Side-chain edits in a nanobody against bacterial YjdM

The surface of the bacterial protein YjdM covered by the nanobody consisted of short strands and neighbouring loops, where isoleucine, valine and threonine side chains lay among lysines. All structures and binding effects were computed, and none was measured.

Target sequence: MSNLPNCPKCNSEYTYEDGNLFVCPECAHEWTLESEPEHSEDTKIIKDAIGNVLNDGDSVTVIKDLKVKGTSSVVKIGTKVKKIRLVDGDHDIDCKIDGFGAMKLKSEFVKKV

Starting nanobody: QVQLQESGGGLVQPGGSLRLSCAASGSSFRILVAGWYRQAPGKQREQVATIYLEGDTDYADSVKGRFTISRDNAKNTVYLQMNSLKPEDTAVYYCNAFFLLPYGRFQESWGQGTQVTVSS

Computed backbone of the complex, before any changes:
């Protein structure tokens, strides 16, 4: 008898550990007991630096100077960024910033307005 | 801790004007972004106007051309000039600001609100 938790997605009893993950062989769901958000691959809950949920089309302000990789240019703290688009990946915000063009930002470095 | 104090609300006839003030007080801060929000009874709080660090502004469509947000950095005060007021502008108006503090810290503050009533 295993003390492993049931699958949170399909409630299967046949879950197993794989490293730091729990895995369900019935639905292939993987999770941890750490405070990872409950998660499906279709759910994109992205939050700003202080925990506000971001949505496509939101406006934000930059909360620190952000160096543009490969240049000497800097997006200054307090810069307005409109009409953001949320995307997958490490830099989870696509946007266009006047003077810099198309940019990717991290949601942890912005504040929803 | 930085605090915000609104003033300038009141009762006004349709077509009238009011000027709201939001004074920030505390030690060692910069206003990164500030704005005015409003909430009528039974409704969600909505954005009215926002002013950014370099003076850029945004307005809700319902107030464009009638309301003007401005800031006076020497007084750490944000203003909302409200002209051509309508009964639908009746709400509690809240000042909000996001501050940069020493050592890279941030603070968001809300005022306690000021009532604006536009009554025919």
């Amino acid at each position: 008898m295993s003390n492993l938790p049931n699958c949170p997605k399909c409630n299967s009893e046949y879950t197993y550990e794989d490293g730091n993950l729990f895995v369900c062989p019935e639905c292939a769901h993987e999770w941890t007991l750490e405070s990872e958000p409950e998660h499906s691959e279709d759910t994109k809950i992205i939050k700003d630096a202080i925990g506000n949920v971001l949505n496509d089309g939101d406006s934000v302000t930059v909360i620190k100077d952000l160096k543009v990789k490969g240049t000497s240019s800097v997006v200054k703290i307090g810069t307005k960024v409109k009409k953001i688009r949320l995307v997958d990946g490490d830099h989870d915000i696509d946007c266009k910033i006047d003077g810099f063009g198309a940019m990717k930002l991290k949601s942890e470095f912005v504040k929803k307005v | 801790q930085v605090q915000l104090q609104e003033s300038g609300g009141g009762l006004v006839q349709p077509g009238g004007s009011l000027r709201l003030s939001c004074a920030a007080s505390g030690s060692s801060f910069r206003i990164l972004v500030a704005g005015w929000y409003r909430q009528a009874p039974g409704k969600q709080r909505e954005q009215v106007a926002t002013i950014y660090l370099e003076g850029d502004t945004d307005y809700a469509d319902s107030v464009k051309g009638r309301f003007t947000i401005s800031r006076d950095n020497a007084k750490n005060t944000v203003y909302l000039q409200m002209n051509s007021l309508k009964p639908e502008d009746t709400a509690v108006y809240y000042c909000n600001a996001f501050f940069l503090l020493p050592y890279g810290r941030f603070q968001e503050s809300w005022g306690q609100g000021t009532q604006v009533t536009v009554s025919s």

Residues were numbered sequentially along each chain, without an antibody numbering scheme. Each round was made from and compared with the best design so far, termed the reference.

Round 1. The main finding for D56R was a large predicted weakening of the interaction. Asp56 in CDR2 had rested against the target's Lys80, whereas the variant could not be placed reliably. Putting a positive charge beside that lysine plausibly caused repulsion.

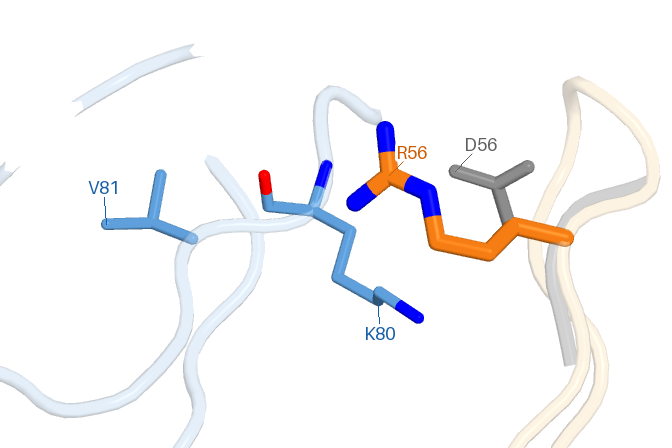
D56R superimposed on the earlier pose near target Lys80 and Val81, with the old side chain gray, the new one orange and target residues blue. The close-ups each come from a single predicted structure, whose polar contacts are dashed; some don't hold up in repeat predictions, and the text doesn't count them.

Round 2. Y52R, T57E and F106E were examined together, and predicted binding was greatly diminished. Tyr52 in CDR2 had contacted the target's Thr61, Lys80 and Val113, the Thr57 backbone had hydrogen-bonded to Lys80, and Phe106 in CDR3 had covered Ile63. No dependable pose remained. Replacing aromatic rings with charges probably disrupted packing, although no edit was isolated.

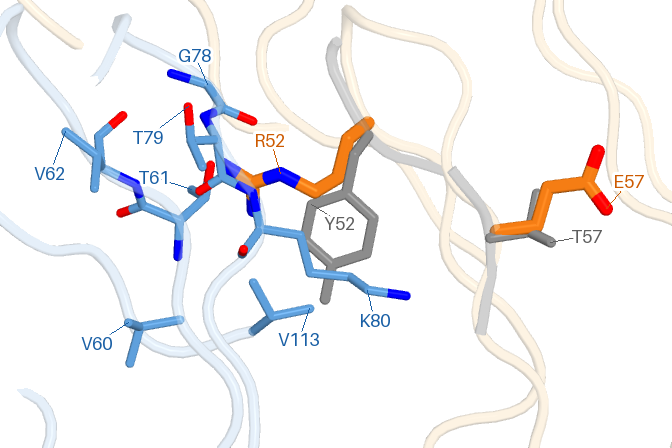
Y52R and T57E overlaid on the earlier pose, with target Thr61, Lys80 and Val113.

Round 3. Turning to L32F, modelled binding was badly hurt. Leu32 in CDR1 had lain against the target's Ile77, and the variant had no convincing placement. The rigid ring may have been too bulky for this aliphatic contact.

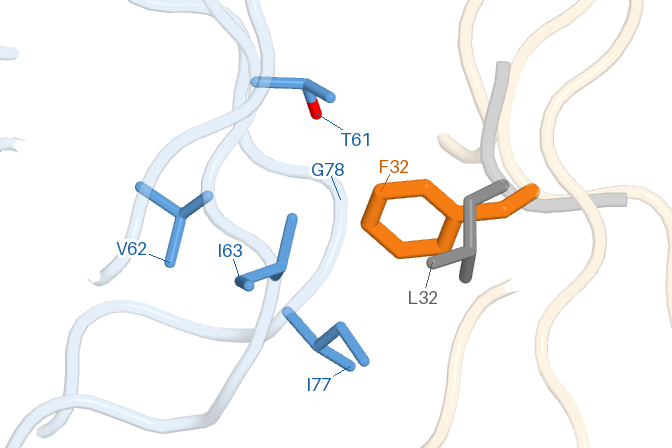
L32F overlaid on the earlier pose, near target Ile63 and Ile77.

Round 4. For E108D, predicted binding improved, and the variant became the reference. Like the glutamate, Asp108 in CDR3 touched the target's Ile50 and Lys111 and formed a salt bridge with the latter, while the binder's Val33 lost contact with Val113. The contacts did not explain the gain, though a shorter acid might pair with less loss of flexibility.

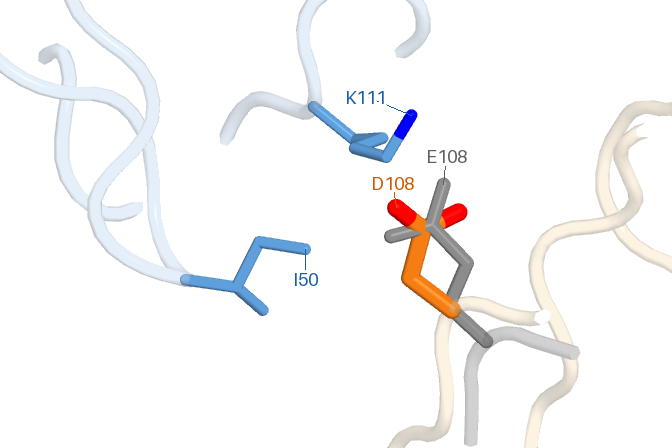
E108D with target Ile50 and Lys111.

Round 5. The computed interaction with the F98Y variant suffered. Tyr98 in CDR3 kept the phenylalanine's contacts with the target's Ile50, Ile63 and Lys111, and the binder's Val33 regained Val113. No lost contact explained the decline, but a hydroxyl may have been costly to bury beside isoleucines.

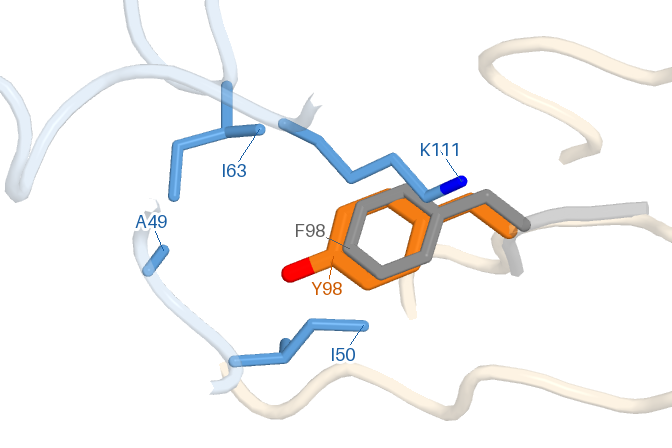
F98Y among target Ile50, Ile63 and Lys111.

Round 6. The notable feature of V33F was a severely weakened predicted interaction. Val33 in CDR1 had sat against the target's Thr61, and with phenylalanine the binding position became uncertain. There was probably too little room for a ring against the strand.

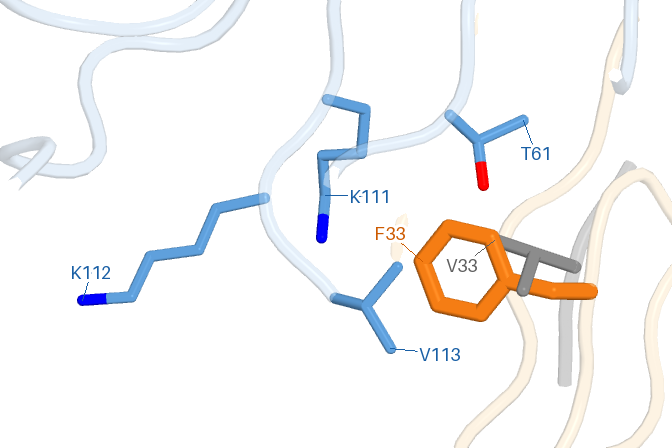
V33F near target Thr61 and Val113.

Round 7. When L32M was examined, predicted binding was diminished. The binder's Met32 retained the leucine's contact with the target's Ile77 and also reached Ile63. The wider reach evidently did not compensate, perhaps because flexible methionine fitted less snugly.

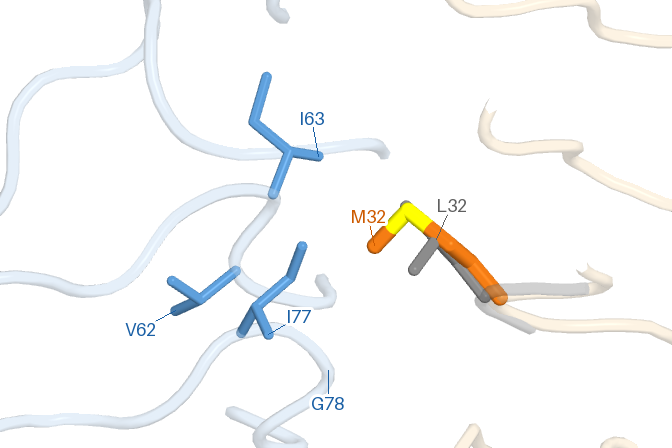
L32M with target Ile63 and Ile77.

Round 8. The next edits, L32I, L53E and D56R, did great harm to modelled binding. In the reference, Leu32 touched the target's Ile77, Leu53 in CDR2 lay on Ile77 and Gly78, and Asp56 formed a salt bridge with Lys80. The variant found no credible pose. D56R had been similarly damaging alone, so the other edits could not be judged.

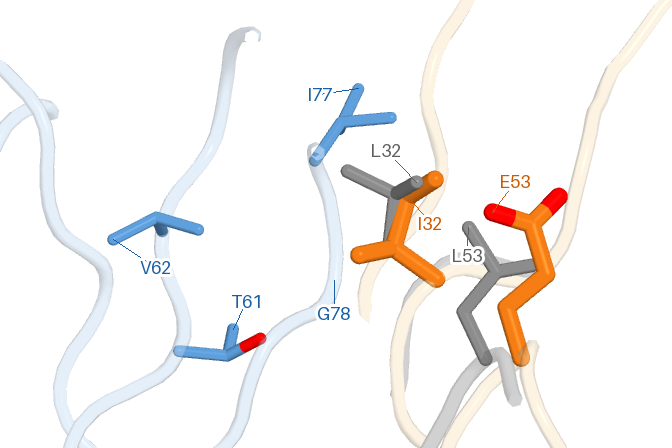
L32I and L53E overlaid on the earlier pose, near target Ile77 and Gly78.

Round 9. For V33I, Y52M and F106A, predicted binding was far weaker than in the reference. The binder's Val33 had met Thr61, Tyr52 had spanned Thr61, Lys80 and Val113, and Phe106 had covered Ile63. The new complex could not be modelled with confidence. The loss of aromatic surface was a plausible cause, but the individual effects were inseparable.

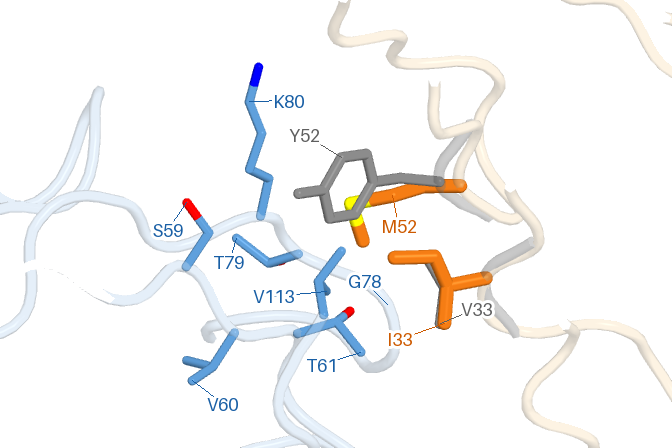
Y52M and V33I overlaid on the earlier pose, with target Thr61, Lys80 and Val113.

Round 10. The computed interaction with the F106I variant suffered heavily. The binder's Phe106 had rested on the target's Ile63, and isoleucine left no reliable pose. Hydrophobicity alone therefore seemed insufficient, and the ring's reach or flat face probably mattered.

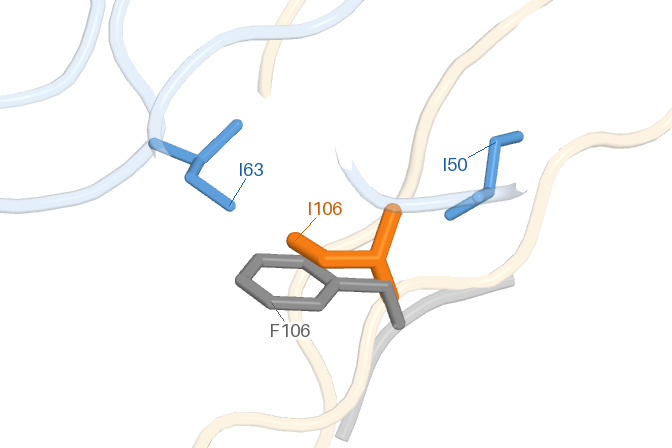
F106I overlaid on the earlier pose, near target Ile50 and Ile63.

Round 11. The central result for D56G was a weaker predicted interaction. Glycine gave up the salt bridge to the target's Lys80 and made no lasting contact. New contacts from the binder's Leu32, Val33 and Glu54, to Ile63, Val113 and Lys76 respectively, did not offset this. Together with round 1, this suggested that an acid suited the position and that reversing its charge cost more than removing it.

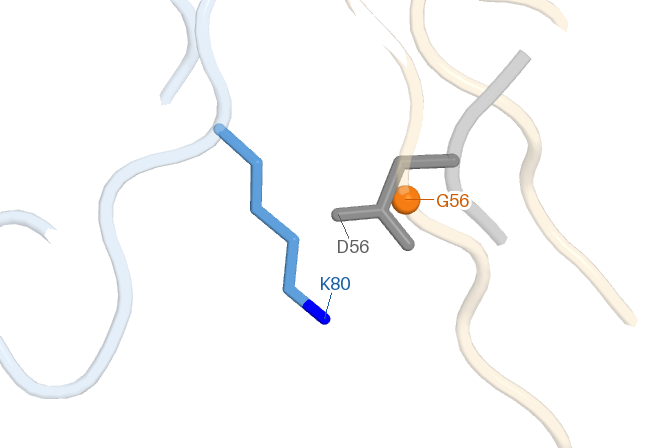
D56G near target Lys80.

Round 12. On examination of E54L, predicted binding was enhanced, and the edit was carried forward. Glu54 in CDR2 had lacked a stable partner, whereas leucine lay against the target's Gly78 and Thr79. The binder's Val33 regained Val113, Asp56 went from a salt bridge to simple contact with Lys80, and Asp108 lost its bridge to Lys111. Either the new packing or removal of an unpaired charge could have helped.

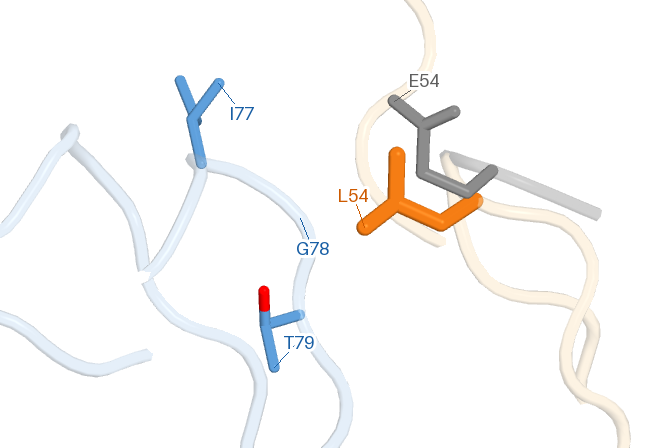
E54L beside target Ile77, Gly78 and Thr79.

Round 13. As for L54I, it hurt modelled binding severely. The binder's Ile54 only grazed the target's Ile77, Gly78 and Thr79, where leucine had settled on the latter pair. Branching close to the backbone may have fitted this part of CDR2 poorly.

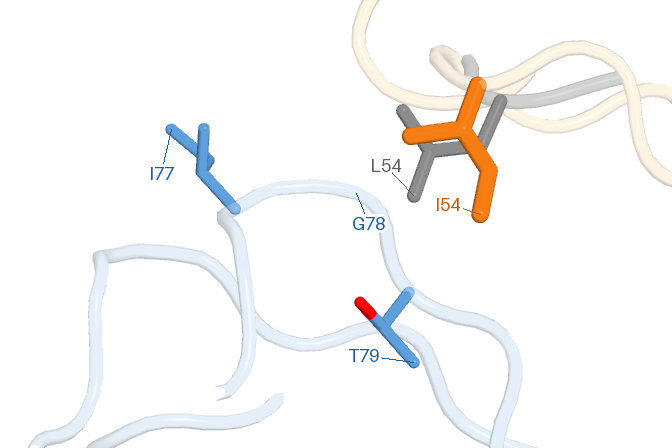
L54I beside target Ile77, Gly78 and Thr79.

Round 14. For L54N, predicted binding was essentially unchanged, and leucine was retained. Asn54 made no persistent contact, and the binder's Val33 lost Val113, but Asp58 touched the target's Lys82 and Asp108 recovered its bridge to Lys111. Leucine's packing thus appeared dispensable. Both tolerated residues were uncharged and, unlike isoleucine, branched away from the backbone.

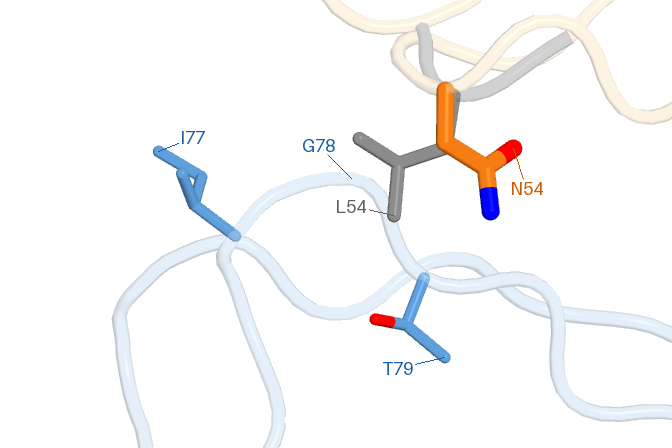
L54N beside target Ile77, Gly78 and Thr79.

Round 15. The computed interaction with the variant carrying L53M, F98Y and D108I suffered greatly. The binder's Leu53 had contacted Ile77 and Gly78, Phe98 had touched Ile50 and Lys111, and Asp108 had touched Ile50. No trustworthy pose emerged. F98Y had been unfavorable alone, and losing the acid near the target's Lys111 may have added to the cost.

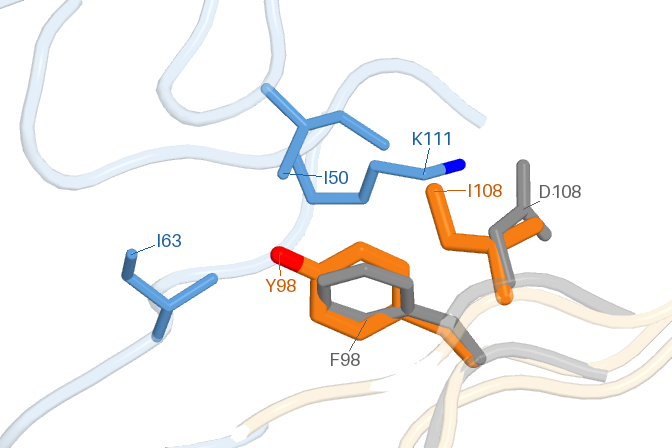
F98Y and D108I overlaid on the earlier pose, with target Ile50, Ile63 and Lys111.

Round 16. The key observation for Y52W, F99A and G104D was that they left the predicted interaction about the same, so the reference stood. Trp52 kept the tyrosine's contacts and hydrogen-bonded to the backbone of the target's Val60. CDR3 positions 99 and 104 had no regular target contact before or after. The binder's Asp108 regained its bridge to Lys111, while Val33 lost Thr61, Thr50 lost Val113 and Asp58 lost its bridge to Lys80, so gains and losses may have cancelled.

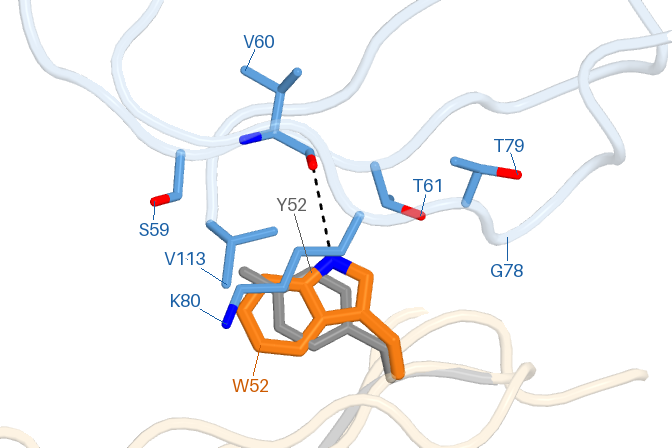
Y52W with target Val60, Thr61, Lys80 and Val113.

Round 17. Y52W, D58E and F99A were examined next; predicted binding was enhanced, and all were carried forward. Trp52 again bonded to the target's Val60 backbone and added Ser59 to the tyrosine's contacts. In CDR2, Glu58 hydrogen-bonded to Ser59, replacing the aspartate's bridge to Lys80, while position 99 remained without a steady partner. The binder's Asp108 regained its bridge to Lys111, and Leu53 lost Ile77. The longer acid may have complemented the indole, but this variant also differed from round 16 in retaining Gly104, so no single edit could be credited.

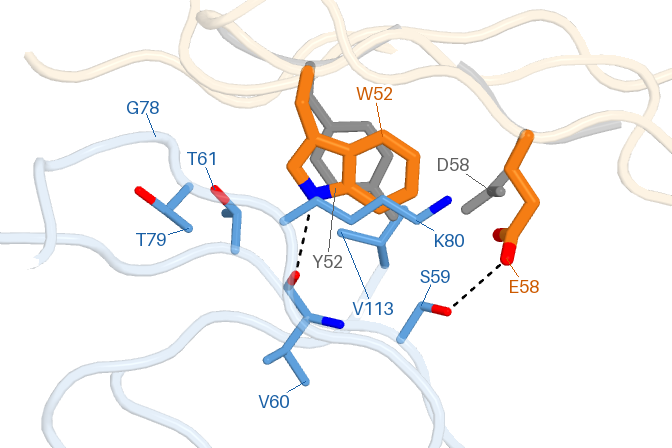
Y52W and D58E with target Ser59, Val60, Thr61 and Lys80.

Round 18. In the case of L32V, modelled binding was greatly harmed. The binder's Val32 still touched the target's Ile77, but Trp52 lost Ser59. These modest changes hardly explained so large a fall. Since phenylalanine and methionine had also fared worse, the site probably favored leucine's particular length and shape.

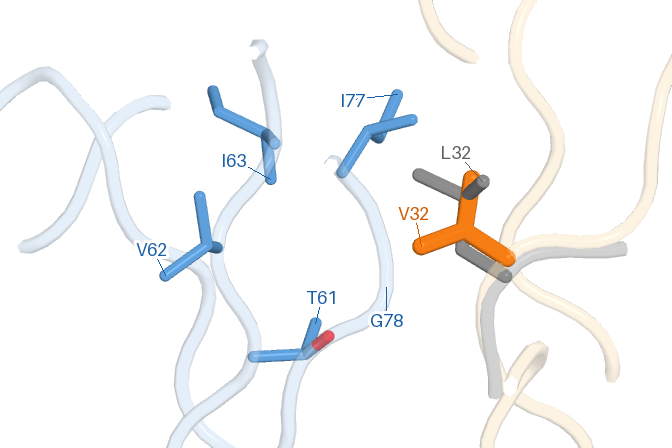
L32V near target Ile63 and Ile77.

The best design overall came from round 17 and carried Y52W, E54L, D58E, F99A and E108D. It was predicted to bind far better than the starting nanobody, with moderate confidence in the modelled interface.

Final nanobody: QVQLQESGGGLVQPGGSLRLSCAASGSSFRILVAGWYRQAPGKQREQVATIWLLGDTEYADSVKGRFTISRDNAKNTVYLQMNSLKPEDTAVYYCNAFALLPYGRFQDSWGQGTQVTVSS

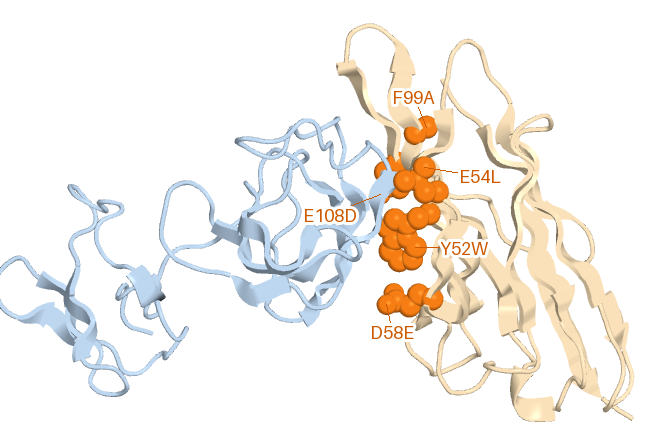
The whole final complex, with the target pale blue, the binder pale orange and side chains that differ from the start as orange spheres.

The predictions favored closely fitted nonpolar side chains over the target's aliphatic surface: the binder's Leu32 on Ile77, Val33 on Thr61 and Val113, Phe98 among Ile50, Ile63 and Lys111, and Phe106 on Ile63. Position 52 appeared to need a large aromatic residue across Thr61, Lys80 and Val113, with tryptophan also reaching Ser59 and the Val60 backbone in a design that included Glu58. Short acids were favored beside the lysines, Asp56 at Lys80 and Asp108 at Lys111, and position 54 accepted leucine or asparagine near Gly78 and Thr79. The binder's Thr50, Leu53 and Thr57 backbone completed the interface but were never tested alone.

The predictions argued against arginine or glycine at binder position 56, a ring at 32 or 33, methionine or valine at 32, a hydroxyl on Phe98, and isoleucine at 54 or 106. Overall, they favored matching side-chain shape and charge to the surface over simply adding contacts.